Designing a minibinder for a DUF600 family protein

The target is a DUF600 family protein from Pseudoalteromonas.

Target sequence: MREENRQVPQQLGQYLYQQIKEPWSEARLVLDYHDDNMPRCSAFYYDTSTPKQAHVIPVSDEISVLFLSLFENATANQEENWQKAIFSVQRSGQFSLNFETTENED

Starting binder sequence: SEEEEKLEKFLAALQSLAQTFLAAMKDADTLEERKKGIAILKKHFAEIKKHFTEEEIEDVEDFFEEIVNMDKSERFQAFIKLYRKLVRRRKQ

Computed backbone of the complex, before any changes:
Amino acid sequence: MREENRQVPQQLGQYLYQQIKEPWSEARLVLDYHDDNMPRCSAFYYDTSTPKQAHVIPVSDEISVLFLSLFENATANQEENWQKAIFSVQRSGQFSLNFETTENED
Amino acid sequence: SEEEEKLEKFLAALQSLAQTFLAAMKDADTLEERKKGIAILKKHFAEIKKHFTEEEIEDVEDFFEEIVNMDKSERFQAFIKLYRKLVRRRKQ
């Protein structure tokens, strides 16, 4: 259980990396967790030729559940009502995971 | 702490339910296939039910009855809503 959770960011990054068939700079996996909406995952990347143009990456149900579980485990002991999560990976292999709330943190 | 351990076990049980749901319902198209997948889910849930409150158990069992008439996309969406509902109830 714990061992599997330590590898989740690497698994998500590998999935995104494997889906992209051209030179790219950044890929993102986004969880929309807003109370008003159905929870939904989406993914995209930016290629090196048109760095402002996002390209859709298909998100399987398995990846959606994996990201949801990562989000829930990371936020389980926190009081904030996080509404969004952004997992980002650079071509270098660097990962980041950021959370947002509708109230915005000061 | 004991409360943190209970939460961890609940989240692990919920994750195992999610994995079972995906596996059992992935190829379930006909009514008979959906019923077979739901039976697998009920059997698995019986093993992990001890980590859930009575209210949570009721919600999960209601979900099992609801998805028999749903297509794959509808079932997945319903499961994700259930997942969020259960986790949020624990956070209060």
């Amino acid at each position: 259980m714990r061992e599997e959770n330590r590898q989740v960011p690497q698994q998500l990054g590998q999935y995104l990396y494997q889906q992209i068939k051209e030179p790219w700079s950044e890929a993102r996996l986004v969880l929309d967790y807003h109370d008003d909406n159905m929870p939904r995952c989406s993914a995209f990347y930016y290629d090196t030729s048109t760095p402002k143009q996002a390209h859709v990456i298909p998100v399987s149900d398995e990846i959606s559940v994996l990201f949801l579980s990562l989000f829930e485990n990371a936020t389980a002991n926190q009081e904030e009502n996080w509404q969004k999560a952004i997992f980002s990976v650079q071509r270098s292999g660097q990962f980041s995971l950021n959370f947002e709330t509708t109230e915005n943190e000061d | 702490s004991e409360e943190e351990e209970k939460l961890e076990k609940f989240l692990a049980a919920l994750q195992s339910l999610a994995q079972t749901f995906l596996a059992a319902m992935k190829d379930a198209d006909t009514l008979e296939e959906r019923k077979k997948g739901i039976a697998i889910l009920k059997k698995h849930f019986a093993e992990i039910k001890k980590h859930f409150t009575e209210e949570e158990i009721e919600d999960v069992e209601d979900f099992f009855e609801e998805i028999v008439n749903m297509d794959k996309s509808e079932r997945f969406q319903a499961f994700i809503k259930l997942y969020r509902k259960l986790v949020r109830r624990r956070k209060q």

All structures and binding effects described here are computed predictions, not experimental measurements.

Problem: Were the binder to carry Y to F at position 83 and R to K at position 84, how would it fare against the baseline, here the starting design?

Solution: Likely far worse. In the baseline's fourth helix, Y83 rests against target L68 and E72, while binder R84 lies against target Y33 and P39 and hydrogen-bonds to the backbone of H34 and N37. The variant cannot be placed reliably on the target, and neither substitution can be blamed alone.

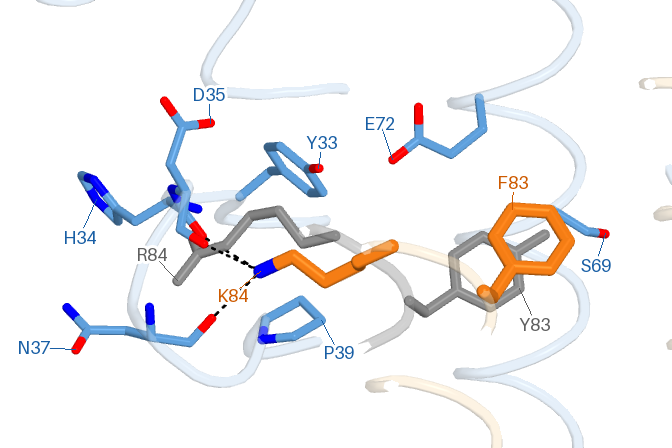
Y to F at position 83 and R to K at position 84, with old side chains gray, new ones orange and target residues, including Y33, P39 and E72, blue. In every panel, a dashed line is a polar contact in that particular model; the description keeps to bonds found in a majority of the models.

Problem: True or false: R to F at position 84 would outperform the baseline.

Solution: False, it is predicted to underperform by a wide margin, again with no dependable binding arrangement. Phenylalanine cannot reproduce arginine's hydrogen bonds to the target backbone, and its rigid ring may fit this partly polar site poorly.

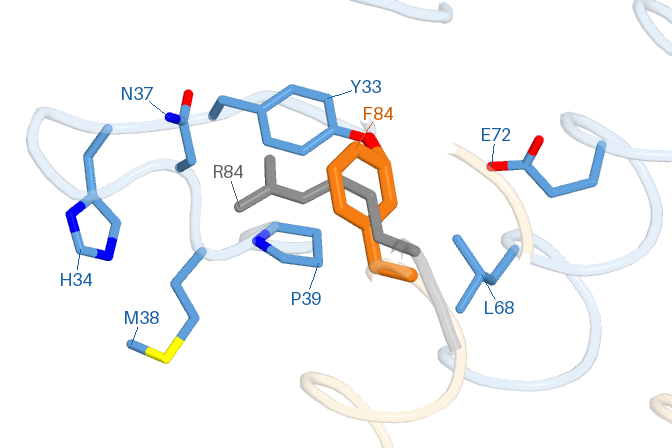
R to F at position 84, near target Y33, H34, N37 and P39.

Problem: Does L to E at position 11 favour or disfavour binding?

Solution: It is predicted to disfavour binding. L11, in the binder's first helix, grazes target N73 and A76, whereas glutamate keeps only the faint N73 contact. A charge may be unwelcome beside the target's small, nonpolar alanine.

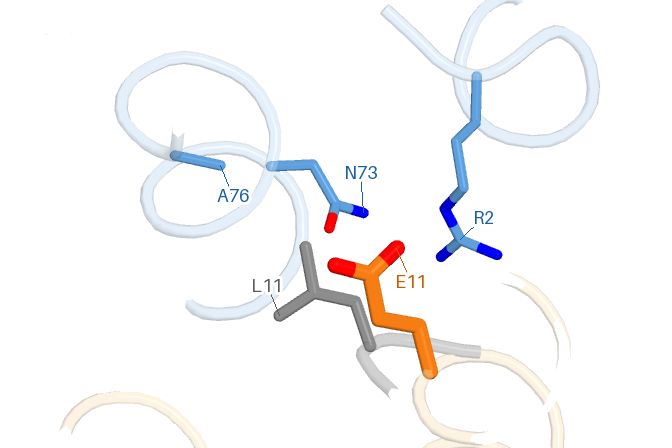
L to E at position 11, near target R2, N73 and A76.

Problem: Were the binder to carry Q to S at position 15, how would it fare?

Solution: Likely on par with the baseline, which stays unchanged. The first-helix glutamine brushes target N5 and S69, and serine still brushes S69. With so little contact to lose, a smaller polar side chain seems adequate.

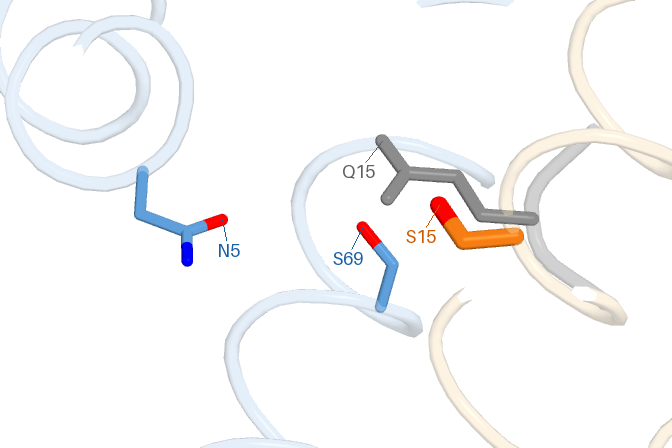
Q to S at position 15, near target N5 and S69.

Problem: True or false: I to N at position 48 would outperform the baseline.

Solution: True, it is predicted to bind better, and it becomes the baseline. Neither residue at this second-helix position makes lasting contact with the target. Elsewhere, binder L11 settles against target A76, and binder Q15 gains hydrogen bonds to target S69 and N73. Binder K91 loses its salt bridge to target E72 and its hydrogen bond to T75. The effect appears indirect, and the contacts do not reveal its cause.

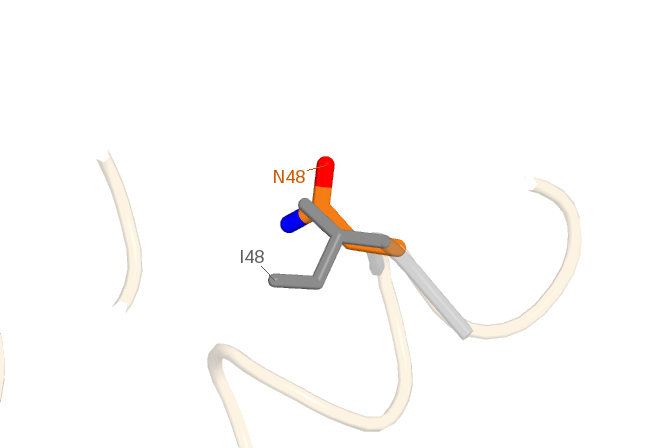
I to N at position 48, with the old binder laid onto the new pose and no target residue close enough to draw.

Problem: Does Q to M at position 15 favour or disfavour binding?

Solution: It is expected to disfavour binding. Methionine lies against target V65 and S69 but cannot keep glutamine's hydrogen bonds to S69 and N73. Among other shifts, binder L22 leaves target L66 and binder F79 leaves target V65. Nonpolar contact seems a poor trade beside the target's serine and asparagine.

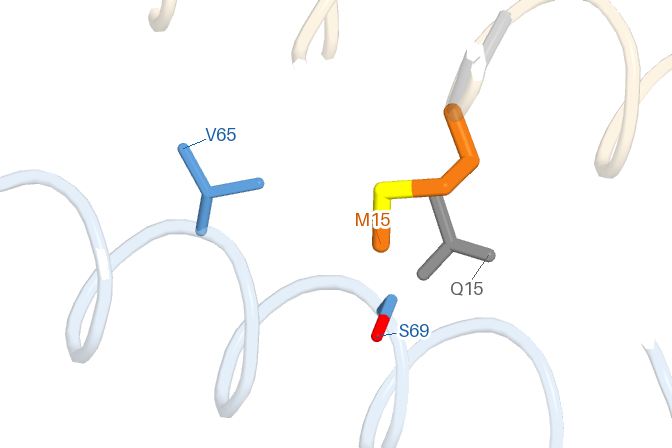
Q to M at position 15, near target V65 and S69, with the old binder laid onto the new pose.

Problem: Were the binder to carry Q to F at position 77, how would it fare?

Solution: Likely far worse than the baseline. Both side chains reach from the fourth helix to target M38, so the local contact does not explain the drop. Wider changes may contribute: binder Q15, L22 and F79 lose links to target S69, L66 and V65 respectively, although binder K91 regains its bonds to target E72 and T75.

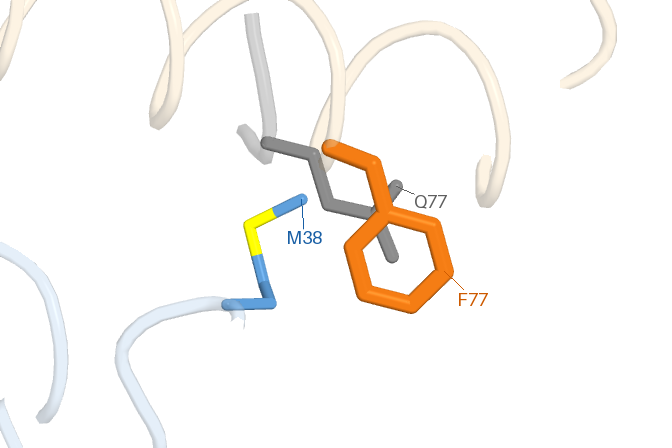
Q to F at position 77, beside target M38.

Problem: True or false: Q to K at position 19 would outperform the baseline.

Solution: False, it is predicted to underperform. The first-helix glutamine only skims target V8, Q11 and L66, while lysine forms a salt bridge with target E4. However, binder Q15 loses its hydrogen bond to target S69, and binder L11 and L22 lose contact with target N73 and L66. Those losses may outweigh the new charge pair.

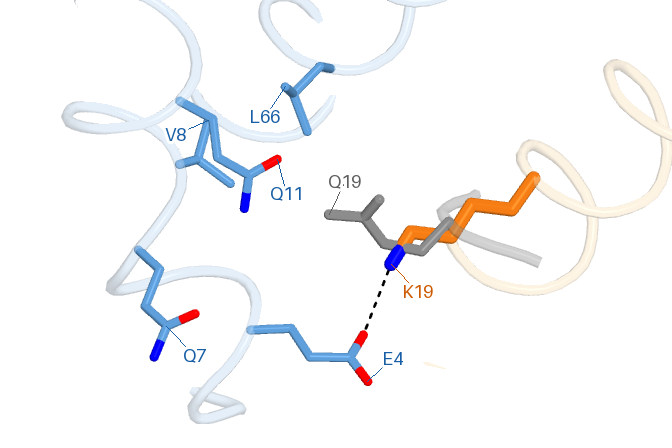
Q to K at position 19, near target E4, V8, Q11 and L66.

Problem: Does I to M at position 80 favour or disfavour binding?

Solution: It is predicted to favour binding, and M80 joins N48 in the baseline. The fourth-helix isoleucine touches target M38, P39, V65 and L68, and methionine keeps P39 and L68. Binder L7 and F76 gain contact with target A76 and S64, and binder R88 hydrogen-bonds to the backbone of target Y33, although binder Q15 loses its hydrogen bonds. A flexible, unbranched side chain may let the helix seat better on this hydrophobic patch.

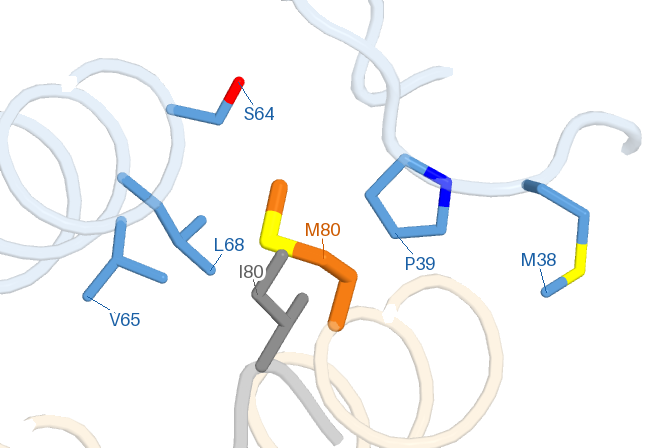
I to M at position 80, near target M38, P39, V65 and L68.

Problem: Were the binder to carry A to Y at position 18, how would it fare?

Solution: Likely far worse than the baseline. The first-helix alanine sits just within reach of target V65, and with tyrosine no trustworthy complex emerges. There is probably too little room for a large ring.

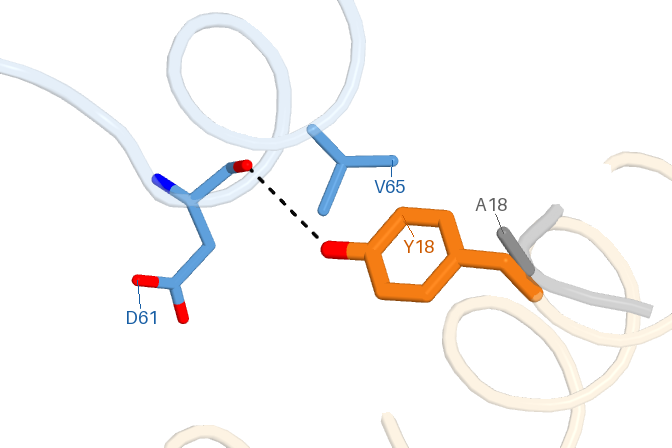
A to Y at position 18, near target D61 and V65.

Problem: True or false: Q to I at position 15 would outperform the baseline.

Solution: False, it is expected to underperform. Isoleucine touches target S69 as glutamine does. The binder's fourth helix gains some contacts, but its M80 parts from target L68. As with methionine at position 15, a nonpolar side chain seems ill suited to the polar surface opposite.

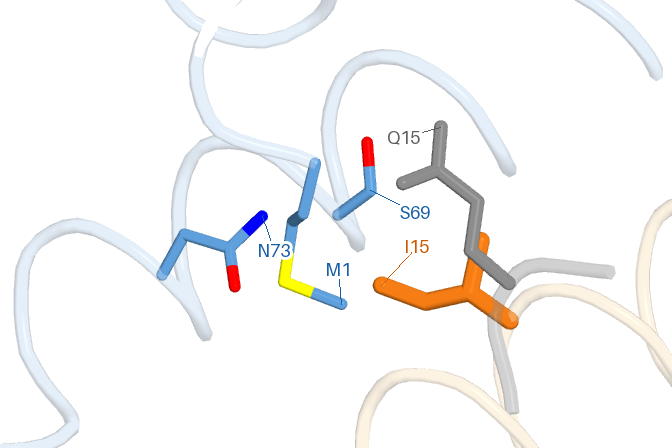
Q to I at position 15, near target M1, S69 and N73.

Problem: Does L to Q at position 11 favour or disfavour binding?

Solution: It is predicted to do neither, so the baseline keeps leucine. Close contact with target A76 gives way to light contact with E72, N73 and A76, while binder R84 and R88 pick up target D35 and N81. Glutamine resembles glutamate without the charge, which hints that charge caused the earlier setback here, though the baselines differ.

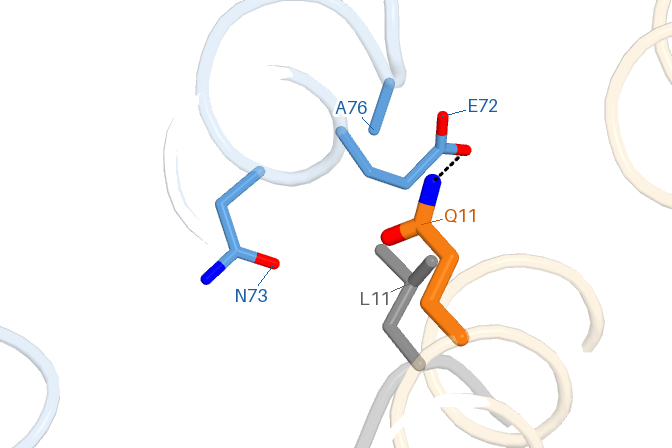
L to Q at position 11, near target E72, N73 and A76.

Problem: Were the binder to carry S to H at position 73 and K to L at position 81, how would it fare?

Solution: Likely better than the baseline, and both fourth-helix substitutions are carried forward. Serine has no persistent target partner, whereas histidine hydrogen-bonds to target D61. Leucine meets target M38 as lysine does, and may be a better match for that nonpolar side chain. Either substitution or both could supply the gain.

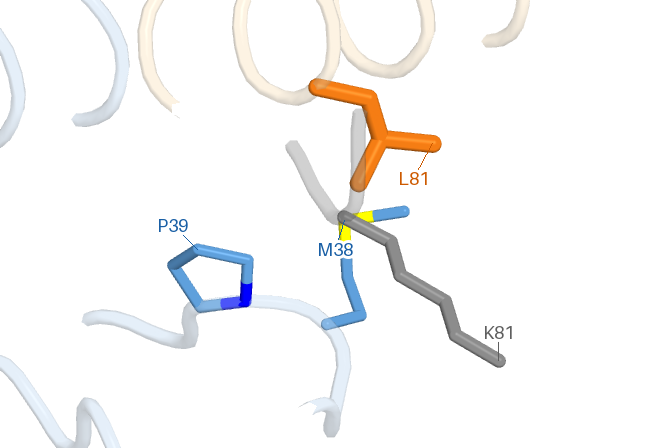
K to L at position 81, near target M38 and P39.

Problem: True or false: R to D at position 84 would outperform the baseline.

Solution: False, the two are predicted to tie, and arginine stays. Aspartate gives up contact with target P39 and the N37 backbone, hydrogen-bonds to Y33, and sits close to the like-charged E72. Binder Q77 also loses target M38. Positive charge thus appears dispensable on this baseline. Hydrogen bonding may distinguish aspartate from phenylalanine, though it cannot explain the earlier paired trial with lysine.

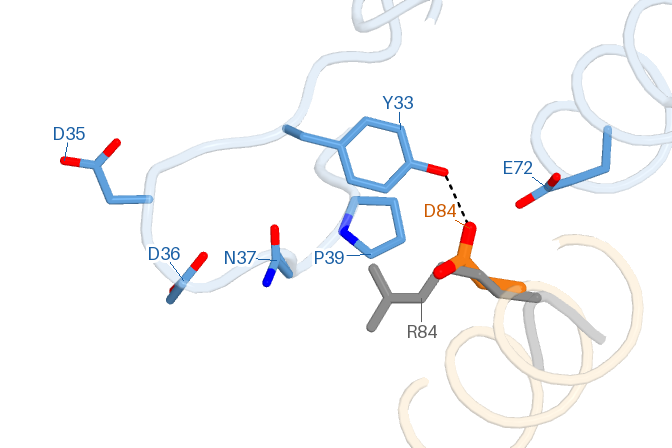
R to D at position 84, near target Y33, N37, P39 and E72.

Problem: Do L to M at position 22 and K to Y at position 91 together favour or disfavour binding?

Solution: They are predicted to disfavour it. In the first helix, methionine keeps leucine's contacts with target E62, V65 and L66. At the end of the fourth, tyrosine keeps lysine's contact with target A76, hydrogen-bonds to its backbone and reaches N77. These contacts do not explain the decline or show which substitution causes it.

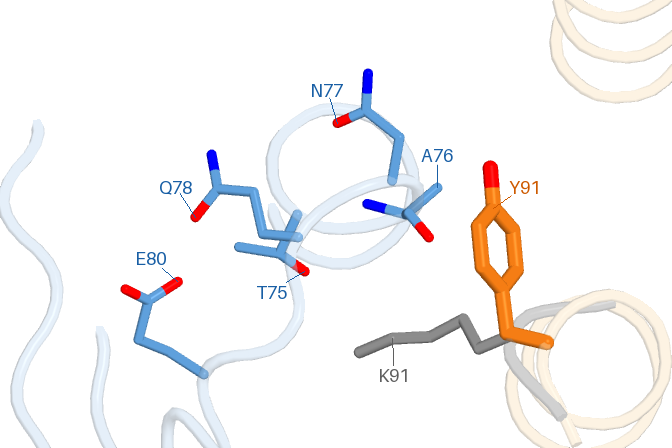
K to Y at position 91, near target T75, A76 and N77.

Problem: Were the binder to carry L to R at position 11, how would it fare?

Solution: Likely far worse than the baseline. Leucine nestles against target N73 and A76, and its backbone hydrogen-bonds to N73. Arginine keeps A76 and bonds to its backbone but loses N73. Binder K91 also shifts from target A76 to the Q78 backbone. Taken with glutamate and glutamine, this suggests that the site tolerates neither charge well.

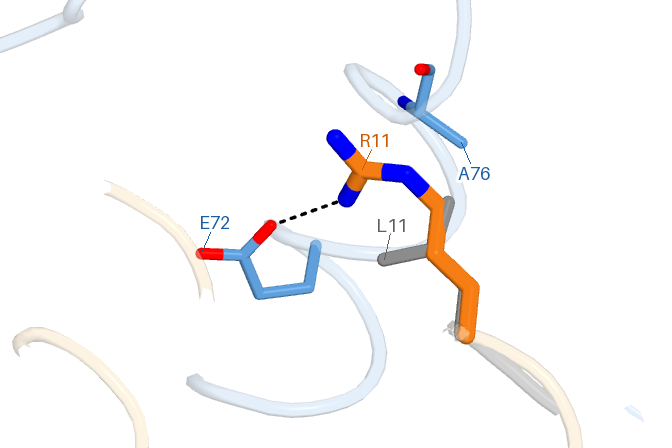
L to R at position 11, near target E72 and A76, with the old binder laid onto the new pose.

Problem: True or false: Q to R at position 19 would outperform the baseline.

Solution: False, a tie is predicted, and glutamine stays. Its hydrogen bond to target Q11 is exchanged for contact with target E4, apparently an even trade. Unlike lysine on an earlier baseline, arginine costs no contacts elsewhere, which may be why it is tolerated.

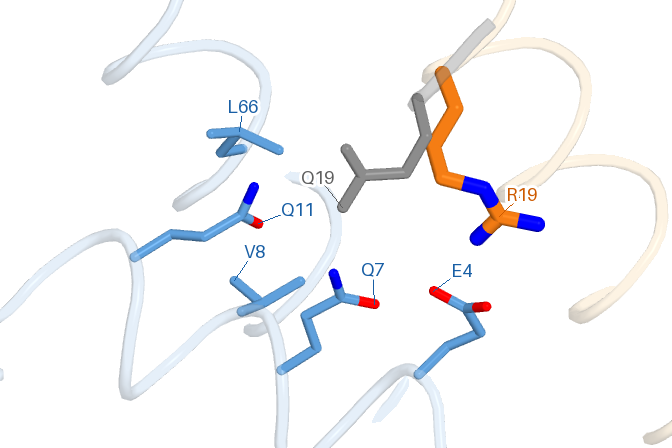
Q to R at position 19, near target E4, V8 and Q11.

Problem: Do Q to E at position 15 and Q to Y at position 19 together favour or disfavour binding?

Solution: They are expected to do neither, and the baseline stands. Position 15 trades contact with target V8 and a hydrogen bond to S69 for a hydrogen bond to N73. Position 19 trades its bond to target Q11 for contact with L66, and binder R88 gains contact with target D35. The substitutions may each be neutral, or they may cancel.

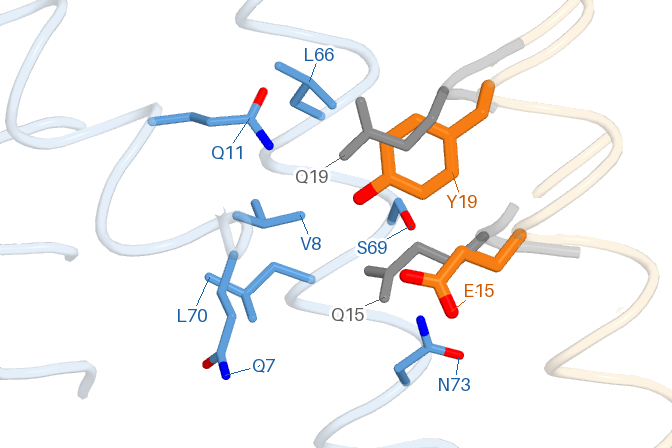
Q to E at position 15 and Q to Y at position 19, near target V8, Q11, L66, S69 and N73.

The best design overall carries I to N at position 48, S to H at position 73, I to M at position 80 and K to L at position 81. It is predicted to bind far better than the starting design, with a confidently modelled interface.

Final binder sequence: SEEEEKLEKFLAALQSLAQTFLAAMKDADTLEERKKGIAILKKHFAENKKHFTEEEIEDVEDFFEEIVNMDKHERFQAFMLLYRKLVRRRKQ

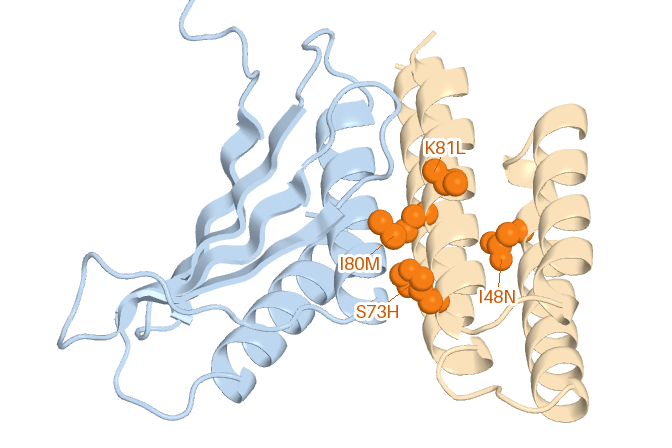
The whole final complex, with the target pale blue, the binder pale orange and side chains that differ from the start as orange spheres.

The predictions favour a hydrophobic centre, with binder L22, F76, F79, M80 and L81 covering target M38, P39, V65, L66 and L68, and methionine preferred to isoleucine at position 80. Polar links surround it: binder K72 and H73 pair with target E62 and D61, binder Y83 bonds to target N73, and binder R84 and R88 engage the target loop around Y33. H73 and L81 are supported only as a pair. Away from the interface, asparagine is preferred to isoleucine at position 48.

On the binder's first helix, the predictions favour an uncharged residue at position 11, a polar one at 15 and a small one at 18, while 19 accepts glutamine or arginine. They argue against lysine at 19, the aromatic rings tried at 18, 77 and 84, and the pairings of F83 with K84 and M22 with Y91. A new salt bridge or hydrogen bond is not enough on its own to improve predicted binding to this target.